# Side-chain recognition between an antibody Fv and a YCII-related protein

The target was a YCII-related domain-containing protein from Actinomycetes.

Target sequence: MFHVLKSTYLQPPDIVNQTRPAHLEWLKGEVAAGRIVLAGRLEDETGAVLITGDISADEARAIVDDDPYTAAEVARYELTPFNGAFRAPGL

Starting Fv, with heavy (H:) and light (L:) chains each numbered sequentially: VH: EVTLKESGPALVKPTQTLTLTCTFSGFSLDESGGDVGWIRQPPGKALEWLANILWNDMKFYNPSLKNRLTISKDTSKNQVVLTMTNMDPVDTATYYCARIGSLEDDVWGQGTMVTVSS VL: DIQMTQSPSSLSASVGDRVTITCLASEDVFNDLAWYQQKPGKAPKLLIYAASKLQSGVPSRFSGSGSGTDYTLTISSLQPEDFATYYCQQYYLIPYTFGGGTKVEIK

A model of the two together, with the target as the first chain:
Amino acid sequence: MFHVLKSTYLQPPDIVNQTRPAHLEWLKGEVAAGRIVLAGRLEDETGAVLITGDISADEARAIVDDDPYTAAEVARYELTPFNGAFRAPGL
Amino acid sequence: EVTLKESGPALVKPTQTLTLTCTFSGFSLDESGGDVGWIRQPPGKALEWLANILWNDMKFYNPSLKNRLTISKDTSKNQVVLTMTNMDPVDTATYYCARIGSLEDDVWGQGTMVTVSS
Amino acid sequence: DIQMTQSPSSLSASVGDRVTITCLASEDVFNDLAWYQQKPGKAPKLLIYAASKLQSGVPSRFSGSGSGTDYTLTISSLQPEDFATYYCQQYYLIPYTFGGGTKVEIK
Repeated sequence: MFHVLKSTYLQPPDIVNQTRPAHLEWLKGEVAAGRIVLAGRLEDETGAVLITGDISADEARAIVDDDPYTAAEVARYELTPFNGAFRAPGL
Repeated sequence: EVTLKESGPALVKPTQTLTLTCTFSGFSLDESGGDVGWIRQPPGKALEWLANILWNDMKFYNPSLKNRLTISKDTSKNQVVLTMTNMDPVDTATYYCARIGSLEDDVWGQGTMVTVSS
Repeated sequence: DIQMTQSPSSLSASVGDRVTITCLASEDVFNDLAWYQQKPGKAPKLLIYAASKLQSGVPSRFSGSGSGTDYTLTISSLQPEDFATYYCQQYYLIPYTFGGGTKVEIK
């Protein structure tokens, strides 16, 4: 299953941004491993959306639990699985 | 009211280690959103970010200076300490501590001039 | 590292003039951009954050605009107290980097 990982920020953007260097380093590792295939901050800056590769629900939970934003208590995630029936080349 | 003040030597010889202390009040560095950063400005030149320390003890360093910088906090004393090794005349600058991660609460110390000269 | 290029490096303007300072990032900084004012012998003072949001206590004659790599600070009617050097700064990626500054002189 693929997963939408939607984060909601629990603090103002300037406070969340203090943890951002650690968060970006974590994200780079997840992208390099192919566990996350697309990620970005929402336009209104209330959170972000991450799209996983084809992984288990337990793996998706482990990804969000390891996010430095989770440890800093500046974001929470909602996970939505989907089957990935139509994919761009290379996904 | 949030205040920060830098203290340390005004003159350092090349190769010596610089230790700067930021003494602050009006906020807690143990609570979420607490931060202190260090920025320097060589005379007549642009500002350069050096390091940050957060409430949860996360630390970020300018990669160009990473091997020379150490930042730490002592929240019981309301202090943040920056150590910079192997000082060189090009490191001559005014050094500021500030709450640069909390943009709505942008508060800077007055700065302390550090001259590196034999 | 993200390079911040400010222009002009200096300018002279009269009281009441509209002043525009530009800042070009070497890559997208996603509006994580600040503008600072610095007077001689003083610490920098934050004017604008998030590209366009006015810091508390800053006069409304200051405004920020732009997106992507191109950002602008505007002073709509220059006042005598606006004689200073202005810096842009990105805080999107470490190292956080500053522009070279724009010195505004009144003449």

All structures and effects on binding described here were computed, not measured, and reflect how a structure prediction model judged each interface.

## CDR-L3 and the target's helical face

Trial 1 introduced L:Tyr91Asp into CDR-L3 of the starting Fv, and the result was a predicted loss of affinity. The tyrosine had only grazed target Asn17, yet with aspartate in its place the complex could not be modelled with confidence. So faint a contact does not explain the loss. An aromatic residue at this position often helps support the neighbouring loops, and a short, charged side chain may have been unable to do so. The starting Fv remained the parent sequence, the design on which the next mutation was made and against which it was compared.

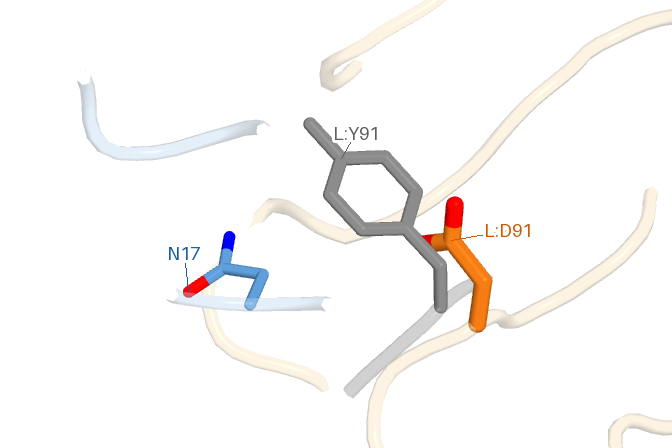
L:Tyr91Asp beside target Asn17, with the old side chain in gray, the new one in orange and the target in blue. Each close-up shows one of several predicted models, with close polar atoms joined by dashes; the text counts only contacts that most of the models share.

In trial 2, the L:Leu93Asp variant was predicted to bind more tightly. Leucine at this CDR-L3 position had scarcely reached target Leu24. Aspartate packed against Leu24 and formed a salt bridge with target Lys28, one helical turn further along. The adjacent L:Tyr92 also settled against Leu24, while the backbone of H:Gly101 lost its hydrogen bond to target Gln18. The likely benefit was the exchange of an underused hydrophobic group for a charge that complemented the lysine. The mutation became part of the parent sequence.

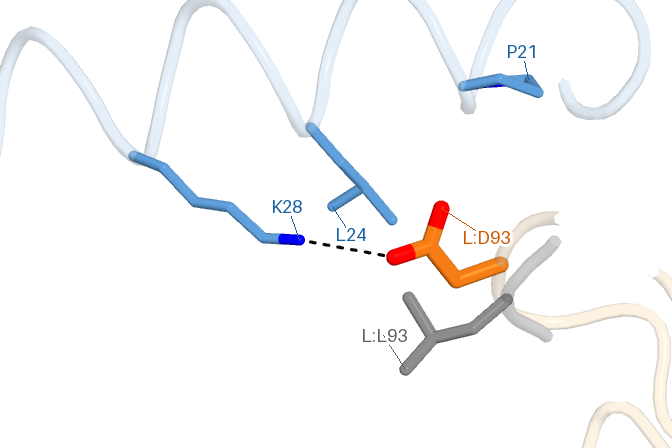
L:Leu93Asp with target Pro21, Leu24 and Lys28.

## The heavy-chain loops from target Asp14 to Ala22

Trial 3 placed H:Ser102Lys in CDR-H3 and left predicted affinity essentially unchanged. The serine had formed a hydrogen bond with target Gln18, whereas the lysine merely brushed target Asp14 and made no salt bridge with it. Apparently the serine's bond was dispensable, or its loss was offset by a loose attraction between the opposite charges. The parent sequence kept serine.

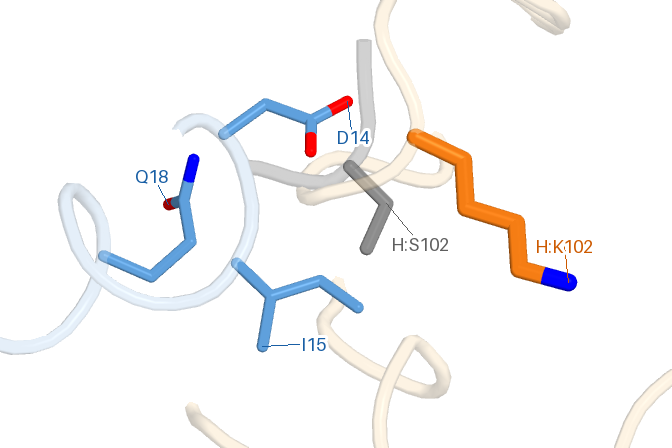
H:Ser102Lys with target Asp14, Ile15 and Gln18.

Trial 4, H:Met58Ile in CDR-H2, brought a large predicted loss. Methionine had rested against Thr19 on the target's helical face, and the isoleucine variant yielded no reliable binding geometry, so its contacts could not be compared. Both side chains are hydrophobic, but methionine is long and flexible while isoleucine branches close to the backbone. The position may have required that reach, or the loop may have tolerated branching poorly. Methionine was retained.

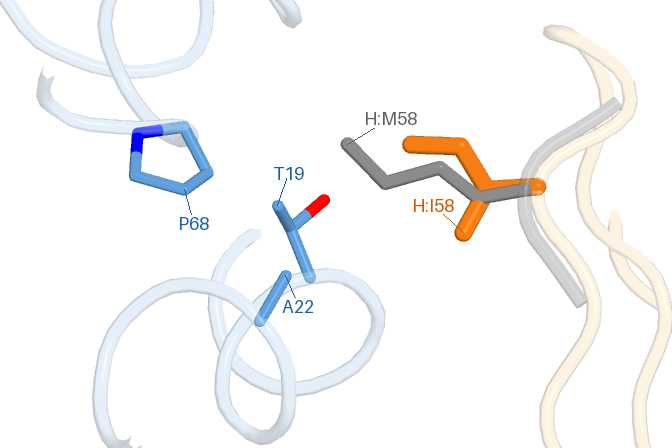
H:Met58Ile with target Thr19, Ala22 and Pro68.

The mutation in trial 5, H:Leu54Ile, was expected to enhance affinity. This CDR-H2 residue packed against target Gln18 both before and after the change, so the contacts offered no direct explanation. Leucine and isoleucine have nearly the same volume and differ in where they branch. Moving the branch toward the backbone may have improved the fit against the glutamine or steadied the loop. H:Ile54 joined L:Asp93 in the parent sequence.

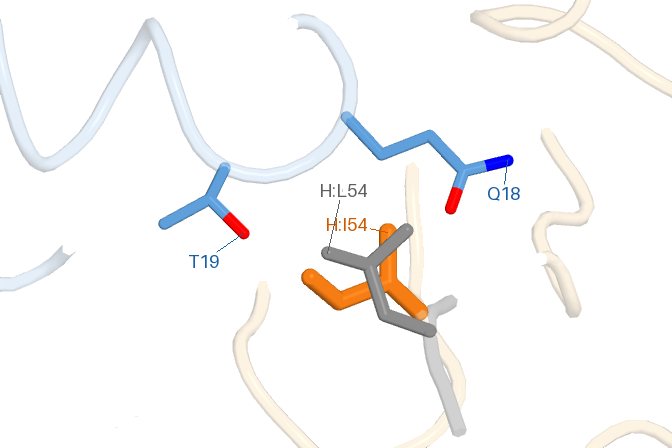
H:Leu54Ile with target Gln18 and Thr19.

Trial 6 tested H:Phe60Met, also in CDR-H2, and the variant was predicted to bind much more weakly. The phenyl ring had lain across target Pro21 and Ala22, but methionine held only Pro21. New packing of H:Met58 on Ala22 and of L:Tyr96 on Pro21 did not make up the difference. Proline and alanine present a compact nonpolar surface, which a flat, rigid ring probably covered better than a flexible chain. The mutation was discarded.

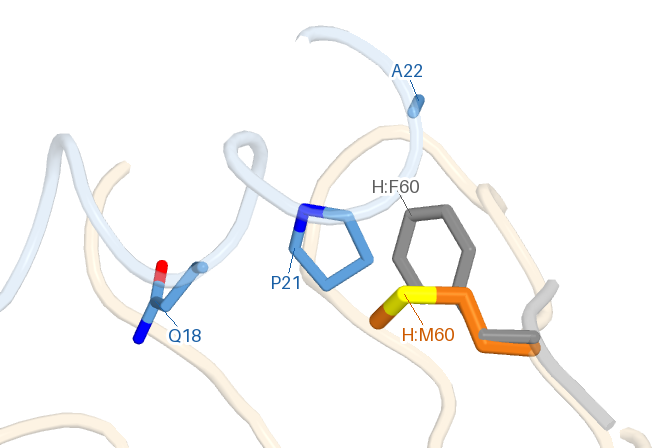
H:Phe60Met with target Gln18, Pro21 and Ala22.

With H:Ile54Ser, trial 7 produced a large predicted loss. Where isoleucine had packed against target Gln18, serine made only glancing contact, and the surroundings shifted. H:Trp55 gained a hydrogen bond to Gln18 but left target Ala72, and the backbone of L:Tyr91 lost its bond to target Arg20. H:Ser32 and H:Ser102 picked up packing on target Ile15 and Asp14, respectively. These scattered additions seemed a poor substitute for nonpolar bulk at H:54, and isoleucine stayed.

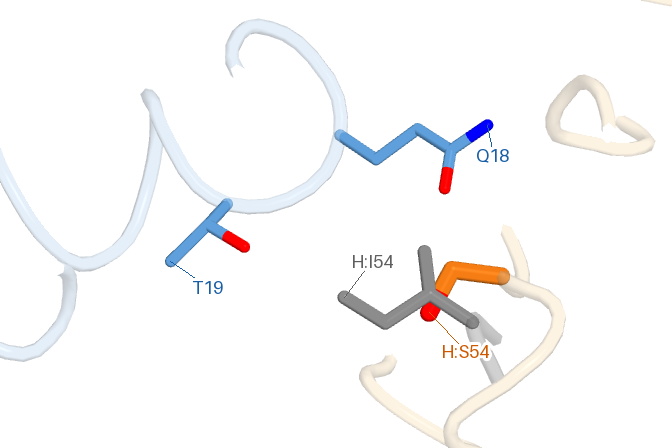
H:Ile54Ser with target Gln18 and Thr19.

Trial 8 made H:Ile54Thr at the same position and was expected to reduce affinity, though less severely than serine. Threonine preserved the packing on target Gln18, but H:Trp55 again lost contact with target Ala72. Threonine branches as isoleucine does, yet is smaller and carries a hydroxyl. Taken with the leucine and serine results, this suggested that the position benefited from both early branching and hydrophobic volume, which only isoleucine combined among the residues tried. The parent sequence was unchanged.

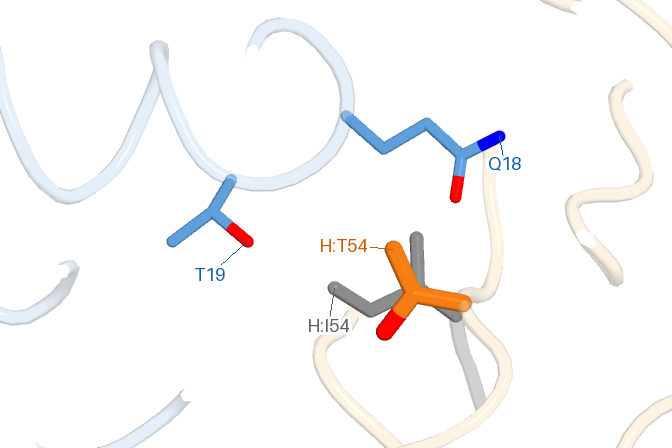
H:Ile54Thr with target Gln18 and Thr19.

In trial 9, H:Phe60Leu was expected to reduce affinity sharply. Like methionine, leucine kept the contact with target Pro21 and gave up Ala22. L:Tyr92 gained packing on target Arg20 and L:Tyr96 on Pro21, while the salt bridge between L:Asp32 and target Arg41 disappeared. Two different aliphatic side chains had now failed to span the patch covered by phenylalanine, implying that hydrophobicity alone was insufficient there. Phenylalanine remained.

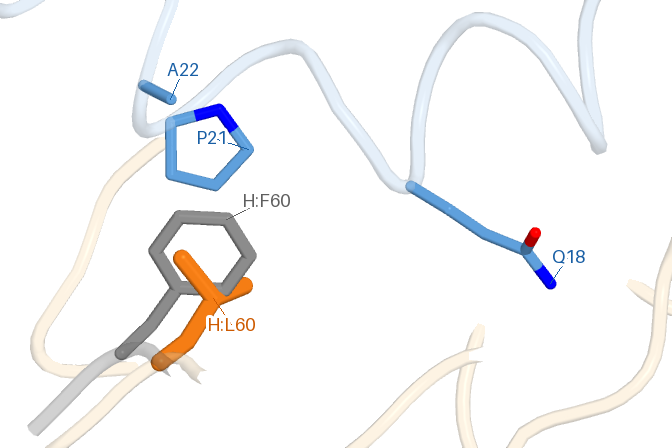
H:Phe60Leu with target Gln18, Pro21 and Ala22.

## Both chains along target Gln18 to Lys28

Trial 10 put L:Tyr92Pro into CDR-L3, giving a variant predicted to bind more weakly. The tyrosine had made a backbone hydrogen bond to target Arg20 and packed against target Leu24. Proline preserved the hydrogen bond but not the packing, and across the interface H:Trp55 parted from target Ala72. The large side chain therefore seemed to contribute something beyond the backbone bond, although proline's restriction of the loop could also have mattered. The mutation was not carried forward.

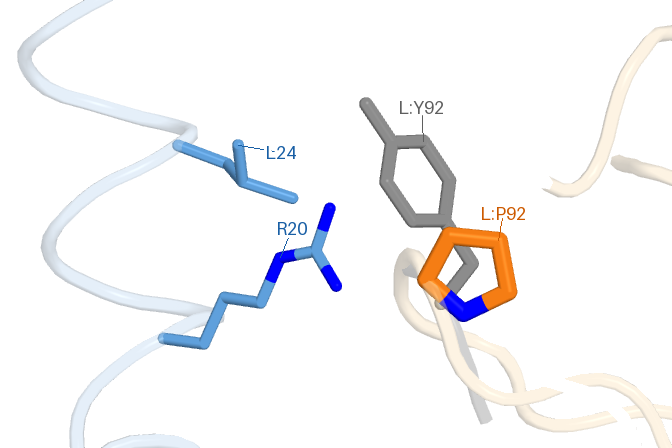
L:Tyr92Pro with target Arg20 and Leu24.

L:Asp93Tyr, in trial 11, led to a predicted loss. Tyrosine packed against target Leu24 and Lys28 and formed hydrogen bonds with Glu25 and Lys28. However, the aspartate's salt bridge was gone, and L:Tyr92 no longer lay against Leu24. A neutral residue with broader contact thus fared worse than a small charged one, pointing to charge pairing with Lys28 as the more valuable feature. The parent sequence kept aspartate.

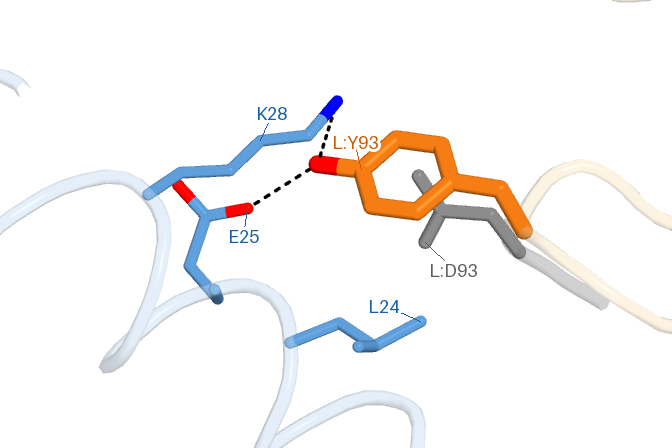
L:Asp93Tyr with target Leu24, Glu25 and Lys28.

Trial 12 examined H:Gly101Asn in CDR-H3, with no appreciable change in predicted binding. Glycine and asparagine each only skimmed target Asp14, and no other contacts changed. The loop appeared to have room for a modest polar side chain but to offer it no useful partner. Glycine was left in place.

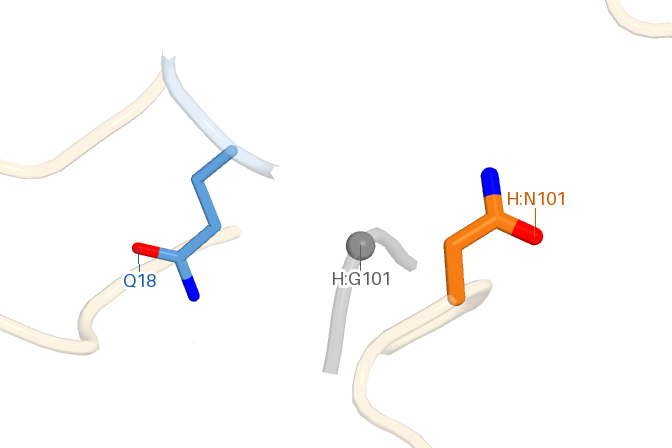
H:Gly101Asn with target Gln18.

In trial 13, the L:Asp93Glu variant was predicted to bind about as tightly as the parent sequence. Glutamate maintained the salt bridge to target Lys28, although neither it nor L:Tyr92 now packed against target Leu24. The backbone bond from L:Tyr91 to target Arg20 was also lost, while L:Tyr92 gained packing on Arg20 and H:Met58 on target Ala22. The two acids shared a salt bridge that leucine and tyrosine could not make, strengthening the inference that charge mattered more here than exact length. Aspartate stayed.

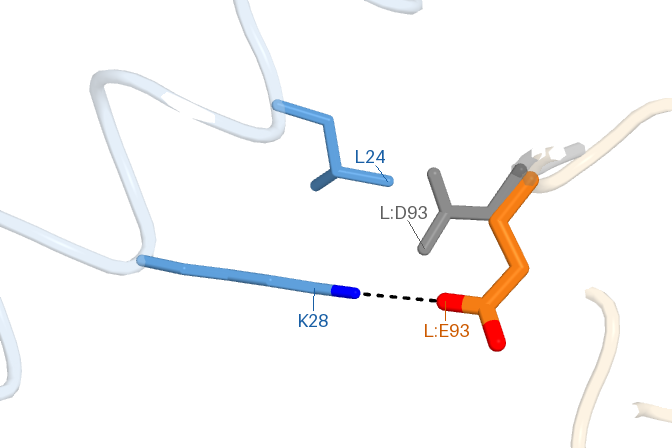
L:Asp93Glu with target Leu24 and Lys28.

Trial 14, H:Phe60Trp, gave a predicted loss, milder than those with methionine or leucine. The indole covered both target Pro21 and Ala22 and extended to Gln18. In the light chain, L:Tyr92 shifted its packing from target Leu24 to Arg20, and L:Tyr91 lost its backbone bond to Arg20. An aromatic ring seemed to supply much of what this site required, but the larger one may have nudged the Fv out of its preferred position. Phenylalanine was again retained.

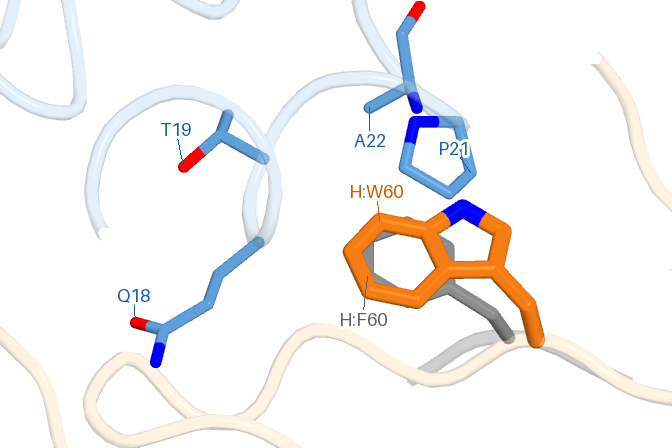
H:Phe60Trp with target Gln18, Thr19, Pro21 and Ala22.

## CDR-H1 and the target loop at Gln11

Trial 15 introduced H:Ser32Lys into CDR-H1, and the result was a predicted gain. Serine had been only in marginal contact with target Gln11 and Ile15, whereas the longer lysine packed against Gln11. CDR-H2 also engaged more fully: H:Ile54 reached target Thr19, H:Trp55 formed a hydrogen bond with Gln18, and H:Met58 met Ala22. The benefit may have arisen partly from this closer seating of the heavy chain. Target Glu73 lay in the vicinity and could have favored a positive charge, but no salt bridge was modelled. The mutation entered the parent sequence.

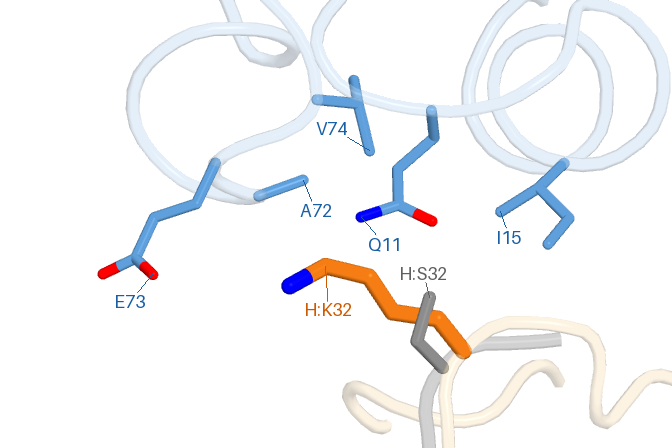
H:Ser32Lys with target Gln11, Ile15, Ala72, Glu73 and Val74.

In trial 16, H:Lys32Ile was expected to reduce affinity. Isoleucine also packed against target Gln11, so that contact alone could not account for lysine's advantage. H:Trp55 traded its hydrogen bond to target Gln18 for packing on Ile15, Gln18 and Thr19, while H:Met58 withdrew from Ala22 and L:Tyr92 from Leu24. Lysine's length or charge, which both serine and isoleucine lack, may have supported the more favorable arrangement. Lysine was kept.

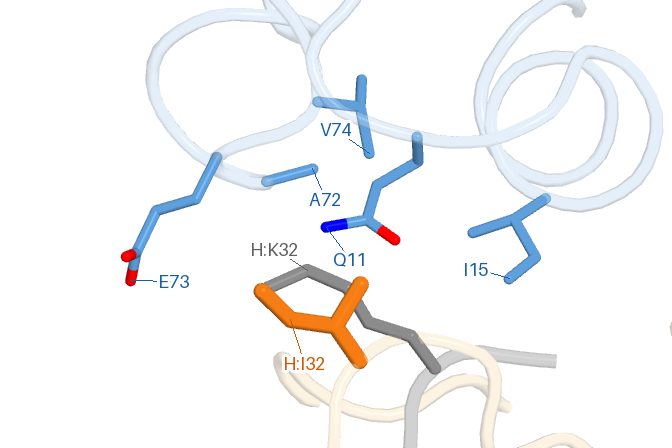
H:Lys32Ile with target Gln11, Ile15, Ala72, Glu73 and Val74.

## The interface as a whole

The best design of the series was H:Ser32Lys + H:Leu54Ile + L:Leu93Asp. It was predicted to bind far more tightly than the starting Fv, and its interface was modelled with moderate confidence.

Final sequence: VH: EVTLKESGPALVKPTQTLTLTCTFSGFSLDEKGGDVGWIRQPPGKALEWLANIIWNDMKFYNPSLKNRLTISKDTSKNQVVLTMTNMDPVDTATYYCARIGSLEDDVWGQGTMVTVSS VL: DIQMTQSPSSLSASVGDRVTITCLASEDVFNDLAWYQQKPGKAPKLLIYAASKLQSGVPSRFSGSGSGTDYTLTISSLQPEDFATYYCQQYYDIPYTFGGGTKVEIK

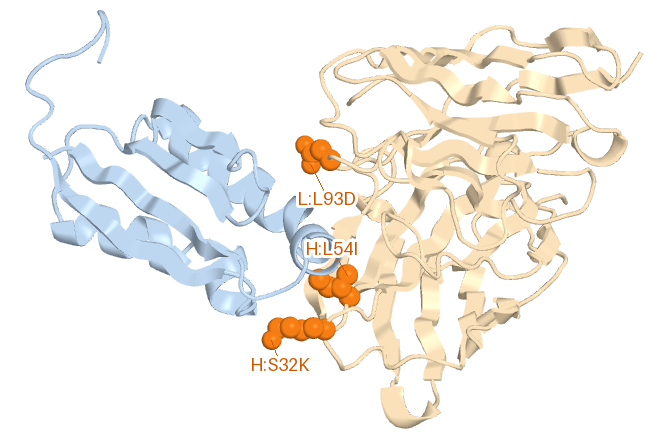
The final complex, with the target in pale blue, the Fv in pale orange and the side chains that differ from the start as orange spheres.

In this model, H:Gly33, H:Asp35, H:Ile54 and H:Trp55 gathered around target Gln18, with the tryptophan also lying against Ala72 and Val74 and H:Leu103 against Asp14. The light chain held target Arg20 through backbone hydrogen bonds from L:Tyr91 and L:Tyr92 and a salt bridge from L:Asp32, which had paired with Arg41 in the starting complex. L:Ile94 joined H:Phe60 on target Pro21.

Against this target, the predictions favored closely fitted nonpolar side chains along the helical face, flanked by charged ones. The preferred residues were a branched, hydrophobic isoleucine at H:54 for target Gln18 and Thr19, a flexible methionine at H:58 for Thr19 and Ala22, and a phenyl ring at H:60 for Pro21 and Ala22. On the flanks, they favored lysine at H:32 beside target Gln11, tyrosines at L:91 and L:92, and either acid at L:93 opposite Lys28. The substitutions tried at H:101 and H:102 made little difference. The predictions argued against small polar residues at H:54, isoleucine at H:32 or H:58, an aliphatic chain or larger ring at H:60, aspartate at L:91, proline at L:92, and removal of the negative charge facing target Lys28.